User: The target is ribosomal protein L7Ae/L30e/S12e/Gadd45 from the Terrabacteria group.

Target sequence: MLKPLGIANSARKLVSGTDFVVDAIRSNKAKLVFLANDASDNTKKKVRDKASFYGVEIIEDFDTNSLSKEIGKKNIKAIAIIDQGFANMFKK

Starting nanobody, numbered sequentially: QVQLVESGGGLVQAGDSLRLSCAASGRTSSLRAMAWFRQAPGKEREFVAAITLRLERTYYADSVRGRFTISKDNAKNTVNLRMNSLKSEDTAIYYCAATTKAYYSGLSEPDFYDYWGQGTQVTVSS

Folding the sequences together gives this model.
Amino acid sequence: MLKPLGIANSARKLVSGTDFVVDAIRSNKAKLVFLANDASDNTKKKVRDKASFYGVEIIEDFDTNSLSKEIGKKNIKAIAIIDQGFANMFKK
Amino acid sequence: QVQLVESGGGLVQAGDSLRLSCAASGRTSSLRAMAWFRQAPGKEREFVAAITLRLERTYYADSVRGRFTISKDNAKNTVNLRMNSLKSEDTAIYYCAATTKAYYSGLSEPDFYDYWGQGTQVTVSS
């Protein structure tokens, strides 16, 4: 399930970190967002409100450790895929 | 701001198939997911299926998994529910619902949805 996320990271087709993800949503660069299901209520609200307003889908199936490990980082609460082709790998 | 209209209900026999449609109109660009709920006489409204409108990810209640298919018509703001192998316990008023939330942790809860249709009756006779 998460392997396309690691590939998108290697191809430099995602951004990670809550503030960078929010910026990508606001600028219409984010095509799909991953939000850690164990993120704080404040972090969830921040990302959810922006994603809902700008029409960017959020996947909340994974925790901080799973998301962070897949992209070789630590303590990542949010990731935005910025390439439509990689985002489409999560359809259906 | 958004109107949802269900169609396709009717009287069928057990084992038959039926296709419901839900057409969305108005300010539909705000919608993020659509769902079907149903309510049998004397029972609470229960979740049937949902679909996300951009990635078309699908979710089903256990009671309908494998028999019902939710899908989106990309050419229209329409969501369909194909119901195969219908049983008498599928008899209910079926409601279309829509949410503006981009996250899906509450898809099975009626309070998650912002807009509701008026419902269409499905009756499955033995």

Model: All structures and binding outcomes here are computed, not measured.

User: What do R32K and E56Q do to the nanobody? Its Arg32 hydrogen-bonds to the backbone of target Ser52 and rests on Gly55, while its Glu56 forms a salt bridge with target Lys92.

Model: Predicted binding is greatly reduced, and the mutant has no reliable placement. Lysine may not reproduce arginine's hydrogen bonding, and glutamine gives up the charge pair, but either could be responsible.

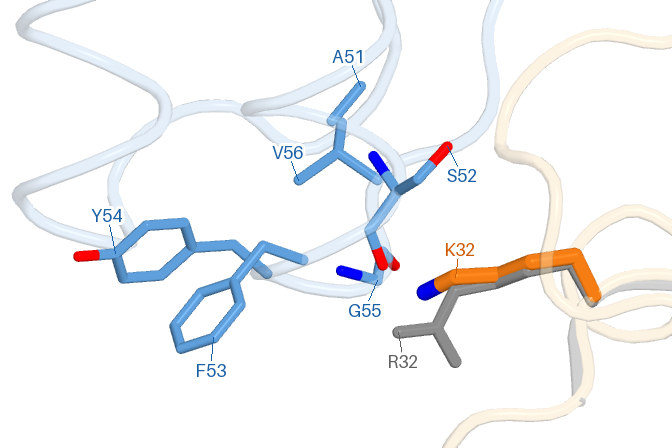
Binder R32K, overlaid on the earlier pose near target Ser52 and Gly55, with the old side chain gray, the new one orange and target residues blue. Dashes in these pictures mark polar contacts in a single prediction; the discussion ignores those that don't recur across predictions.

User: What about R32Y with T100I? Arg32 has those same contacts, and binder Thr100 grazes target Ser52.

Model: The pair is expected to hurt. The binding mode becomes uncertain. Tyrosine may be unable to reach the target backbone as arginine does, though Ile100 could also contribute.

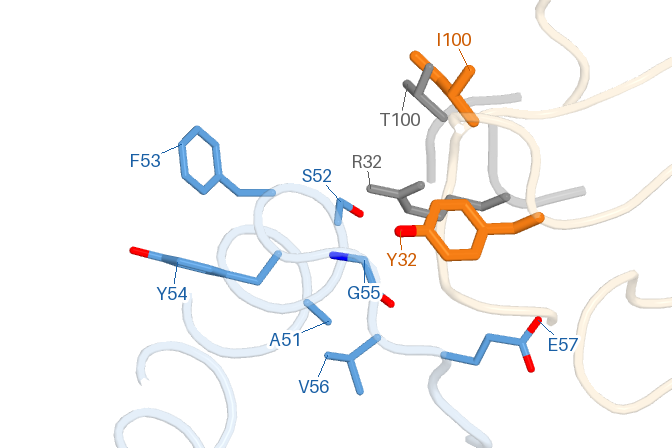
Binder R32Y and T100I near target Ser52 and Gly55.

User: And L55Y with Y104L? Binder Leu55, in CDR2, lies against target Leu32, Glu57 and Lys91, with backbone hydrogen bonds to Glu57 and Lys92. Binder Tyr104, in CDR3, brushes target Ile58.

Model: Predicted binding is improved, making this mutant the parent sequence. Tyr55 loses the bond to target Glu57 but adds packing on Ala87 and hydrogen bonds to Gln84 and the Lys31 backbone. Binder Arg54 also bonds to target Gln84, while Leu104 makes only light contact. The added bonds may help, but neither substitution can be credited alone.

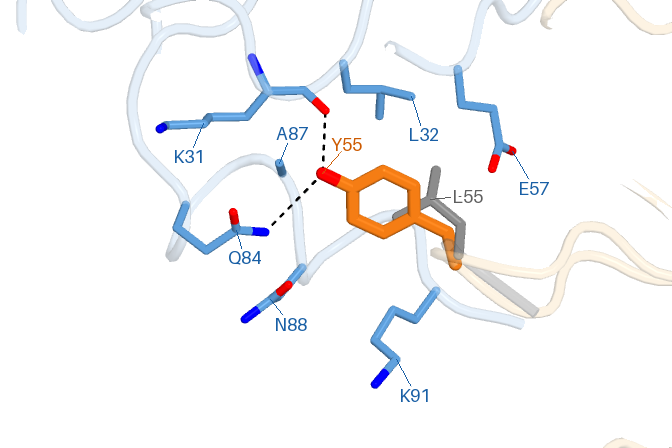
Binder L55Y among target Lys31, Leu32, Gln84 and Ala87.

User: How do E56D and Y59N fare? Binder Glu56 now only skims target Lys92, and binder Tyr59 skims target Asp61.

Model: They are expected to hurt badly. No dependable complex emerges, and such faint original contacts do not explain why.

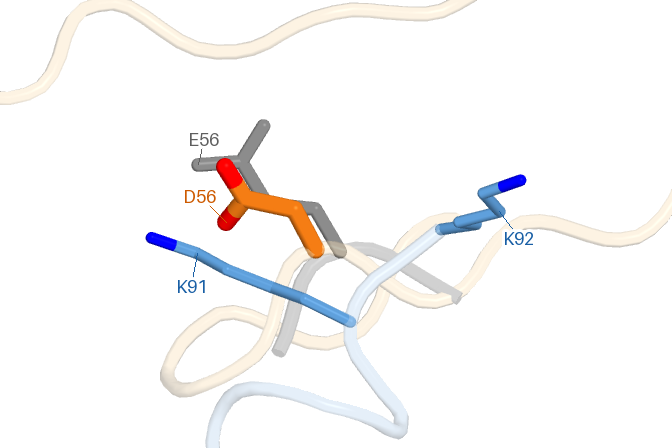
Binder E56D beside target Lys91 and Lys92.

User: What of Y55D with E56W? Binder Tyr55 covers target Leu32, Glu57, Ala87 and Lys91 and bonds to Lys31, Gln84 and Lys92, which binder Glu56 also brushes.

Model: Predicted binding is reduced, with the docking left in doubt. Aspartate would put a negative charge beside target Leu32 and Glu57, probably a poor match, though the bulky tryptophan may share the blame.

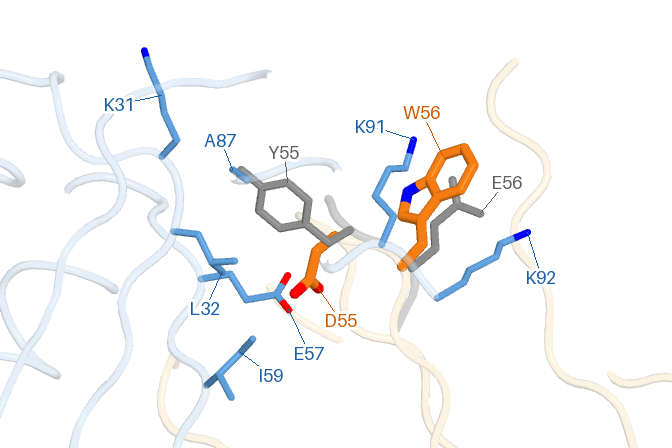
Binder Y55D and E56W, overlaid on the earlier pose near target Leu32, Glu57 and Lys92.

User: Suppose the substitutions are R54N and Y55L? Binder Arg54 and Tyr55 both hydrogen-bond to target Gln84, and Tyr55 has the other contacts just described.

Model: This is expected to help, and both enter the parent sequence. Asn54 sits lightly by target Lys31, Gly55, Glu57 and Lys91, while Leu55 regains its backbone bond to Glu57. Binder Arg32 adds a bond to the target Phe53 backbone, and binder Ala102 and Tyr103 gain packing on target Ile58 and Glu60, respectively. Better overall seating may outweigh the lost Gln84 bonds.

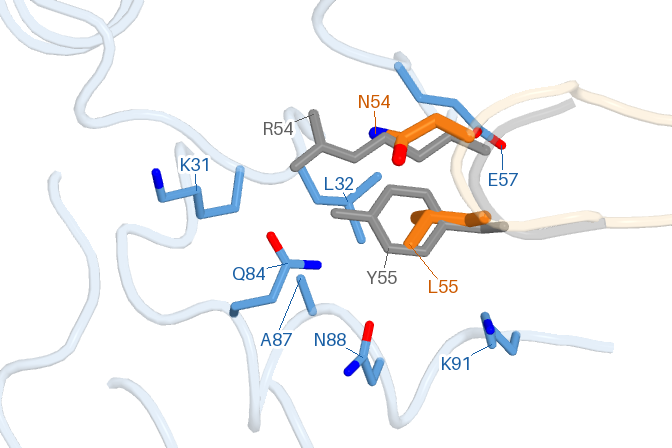
Binder R54N and Y55L near target Lys31, Glu57 and Gln84.

User: What happens with L55Y and Y103F? Binder Leu55 contacts target Leu32, Glu57 and Lys91, and binder Tyr103 rests on target Arg48, Ile58 and Glu60.

Model: Predicted binding is sharply reduced. With no trustworthy structure, the larger residue at 55 cannot be separated from the lost hydroxyl at 103.

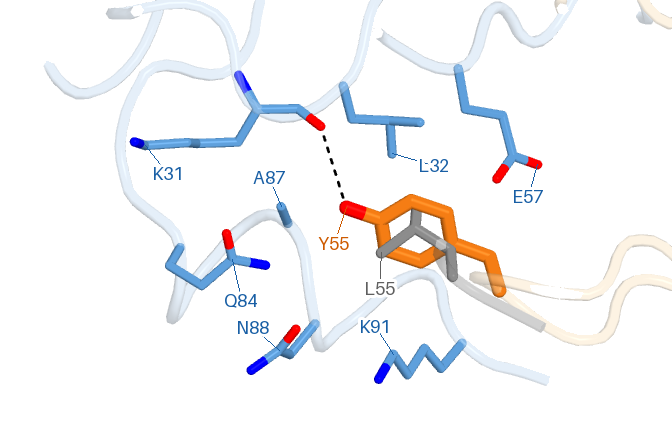
Binder L55Y near target Leu32, Glu57 and Lys91.

User: And A102S with Y103S? Binder Ala102 nestles against target Ala51, Ser52 and Ile58, bonding through its backbone to the latter two. Tyr103 spans target Arg48, Ile58 and Glu60.

Model: These are expected to hurt considerably. The mutant finds no settled position, plausibly because serine removes the broad ring at 103 and adds polarity to a snug site at 102.

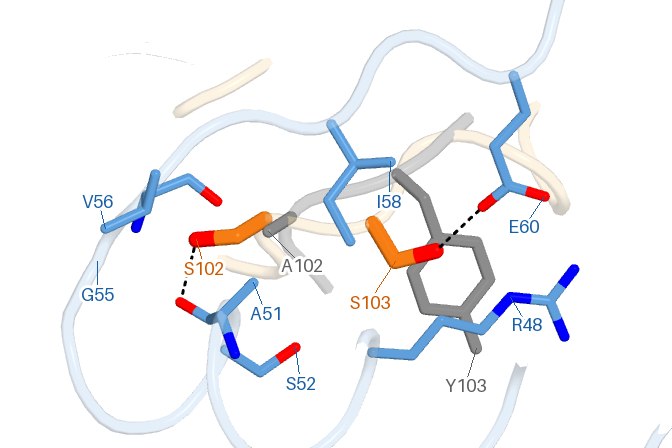
Binder A102S and Y103S near target Arg48, Ser52 and Ile58.

User: What does L55Y do alone, replacing the leucine against target Leu32, Glu57 and Lys91?

Model: Predicted binding is much reduced, and the pose is unreliable. This substitution could therefore account for the loss seen alongside Y103F. The earlier favorable Tyr55 mutant differs only in having Arg54, so tyrosine's fit apparently depends on its neighbor.

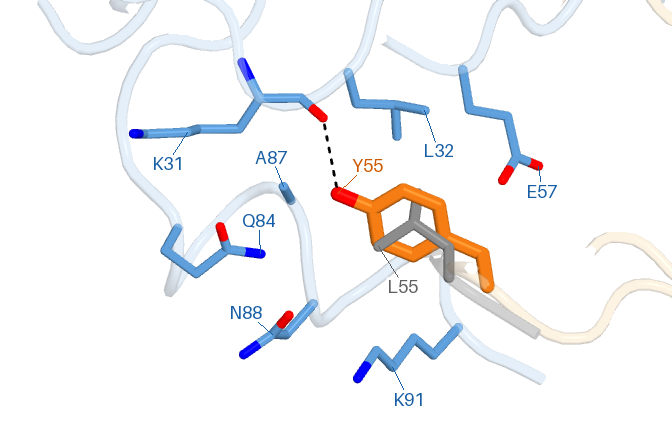
Binder L55Y beside target Leu32, Gln84 and Lys91.

User: And L55G, at that same contact with target Leu32, Glu57 and Lys91?

Model: It is expected to hurt severely. No convincing arrangement remains. Glycine removes the hydrophobic packing and probably loosens the backbone that bonds to target Glu57.

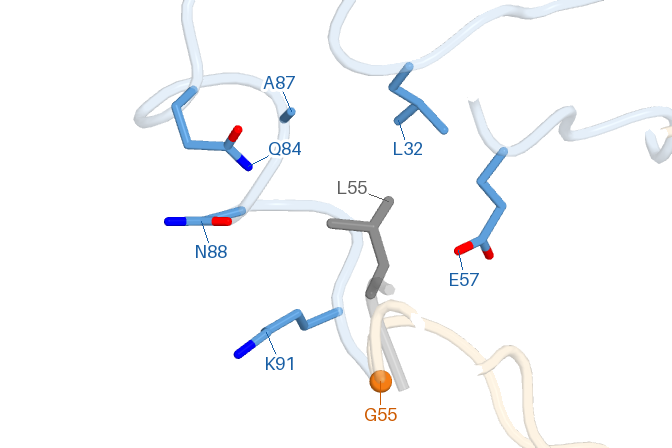
Binder L55G, overlaid on the earlier pose near target Leu32, Glu57 and Lys91.

User: How about N54K? Binder Asn54 lightly touches target Lys31, Gly55, Glu57 and Lys91.

Model: Predicted binding is essentially unchanged, so the parent sequence stays. Lys54 grazes target Gly55 and Lys91, and binder Leu55 loses its backbone bond to target Glu57. The side chain at 54 seems peripheral enough to tolerate the charge.

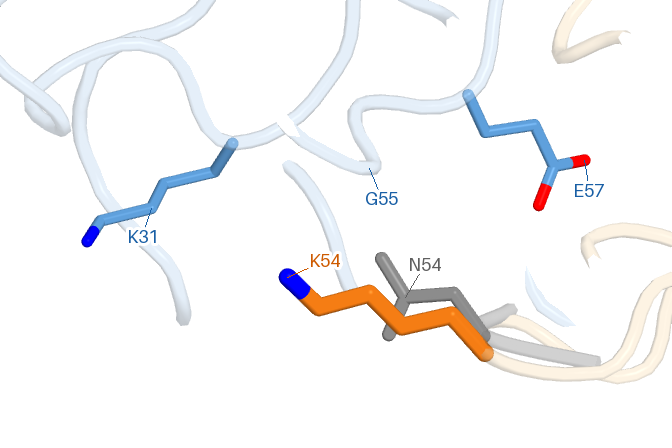
Binder N54K near target Lys31, Gly55 and Glu57.

User: What does Y103W do, where binder Tyr103 lies across target Arg48, Ile58 and Glu60?

Model: It is expected to help and joins the parent sequence. Trp103 keeps the same partners. Binder Leu104 gains a backbone-to-backbone bond with target Ile58, and binder Asn54 gains packing and a backbone bond with target Glu57, though binder Ala102 stops packing on Ile58. The larger ring probably covers this patch better and settles the loop against the target strand.

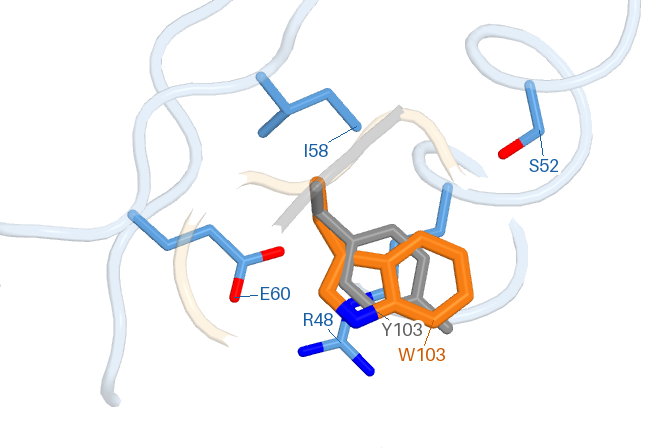
Binder Y103W against target Arg48, Ile58 and Glu60.

User: And R57A? Binder Arg57 leans on target Ile59 and hydrogen-bonds to the backbone of Phe90.

Model: Predicted binding is about the same, and the parent sequence keeps arginine. Ala57 rests on target Lys91. Binder Asn54 bonds to the target Gly55 backbone, while binder Leu55 and Leu104 add packing on target Ala87 and Glu57, respectively, perhaps offsetting the loss.

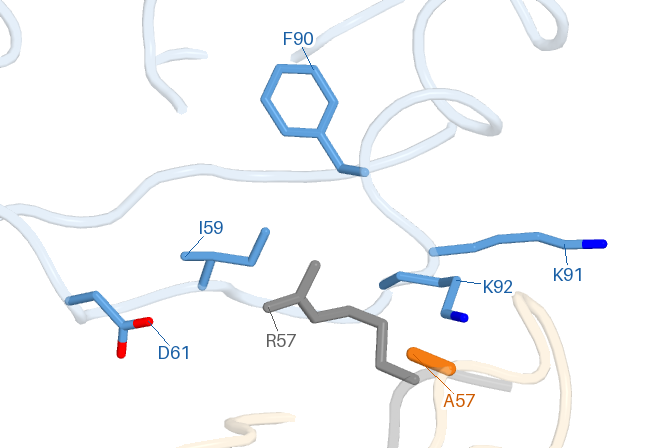
Binder R57A near target Ile59, Phe90 and Lys91.

User: What about T52D with W103Q? Binder Thr52 touches and hydrogen-bonds to target Glu57, and Trp103 covers target Arg48, Ile58 and Glu60.

Model: Predicted binding is greatly reduced, with no credible placement. Aspartate likely repels target Glu57, and glutamine lacks the aromatic surface. Either might suffice.

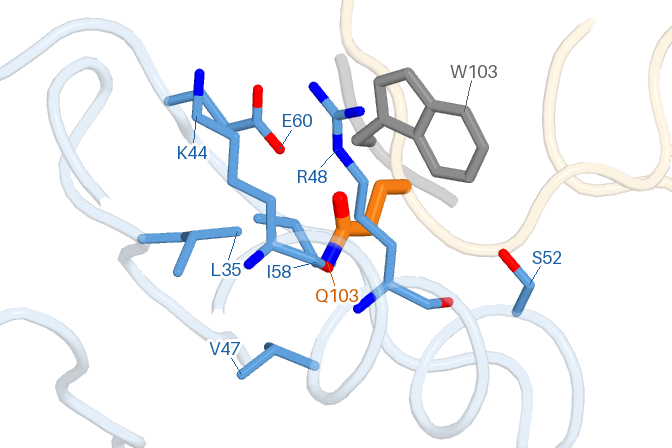
Binder W103Q, overlaid on the earlier pose near target Arg48, Ile58 and Glu60.

User: And A102Q? Binder Ala102 sits against target Ala51 and Ser52, with backbone bonds to Ser52 and Ile58.

Model: That alone is expected to hurt badly. The binding mode is no longer well defined. This close approach probably suits a small nonpolar side chain, leaving little room for glutamine.

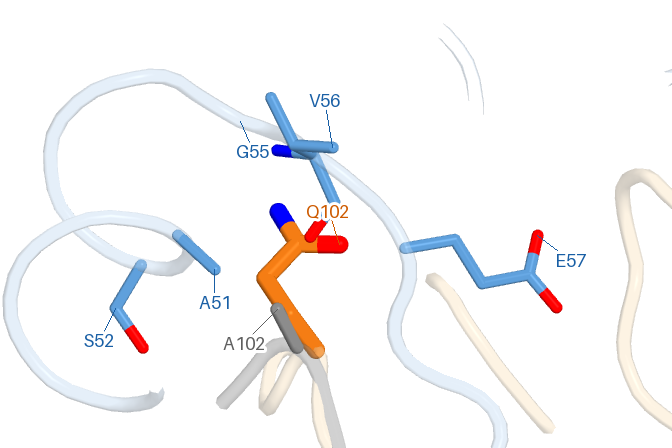
Binder A102Q beside target Ala51 and Ser52.

User: How do L53M and Y59M fare? Binder Leu53 grazes target Glu57, and binder Tyr59 has no consistent target contact.

Model: Predicted binding is improved, and both are carried forward. The methionines make no new contacts, and binder Leu104 loses its packing on target Ile58, so the contacts do not explain the gain.

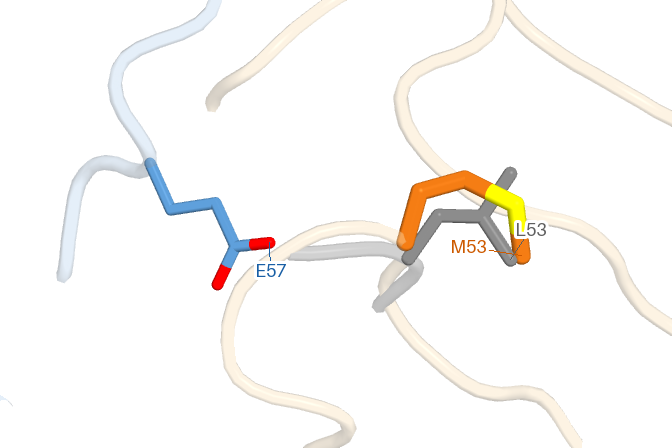
Binder L53M near target Glu57.

User: Which design is best overall, and what does this target want?

Model: The best carries L53M, R54N, Y59M, Y103W and Y104L. Its modelled interface is confident, and its predicted binding is greatly improved over the start.

Its sequence: QVQLVESGGGLVQAGDSLRLSCAASGRTSSLRAMAWFRQAPGKEREFVAAITMNLERTMYADSVRGRFTISKDNAKNTVNLRMNSLKSEDTAIYYCAATTKAWLSGLSEPDFYDYWGQGTQVTVSS

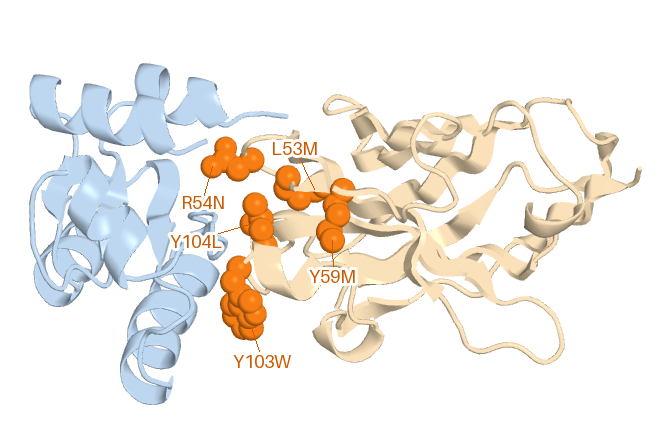
The final complex, with the target pale blue, the binder pale orange and side chains that differ from the start as orange spheres.

The predictions favor gripping the target segment from Glu57 to Glu60 with both CDR2 and CDR3. In CDR3, they favor small Ala102 against target Ala51 and Ser52, and a large aromatic, best as Trp103, over target Arg48, Ile58 and Glu60. The backbones of binder Ala102 and Leu104 bond to target Ile58, and binder Ser105 bonds to target Glu60.

In CDR2, they favor hydrophobic Leu55 on target Leu32, Glu57 and Lys91, with neutral Thr52 bonding to target Glu57. In CDR1, Arg32 reaches the backbone of target Ser52 and Phe53. Binder Arg32, Thr52 and Glu56 seem worth keeping, though they are only ever replaced in paired substitutions. Binder positions 54 and 57 tolerate some change.

The predictions disfavor glutamine at binder position 102, glycine at 55, and Tyr55 beside Asn54. Less certainly, they argue against acidic residues facing target Glu57 and against losing the ring at binder position 103.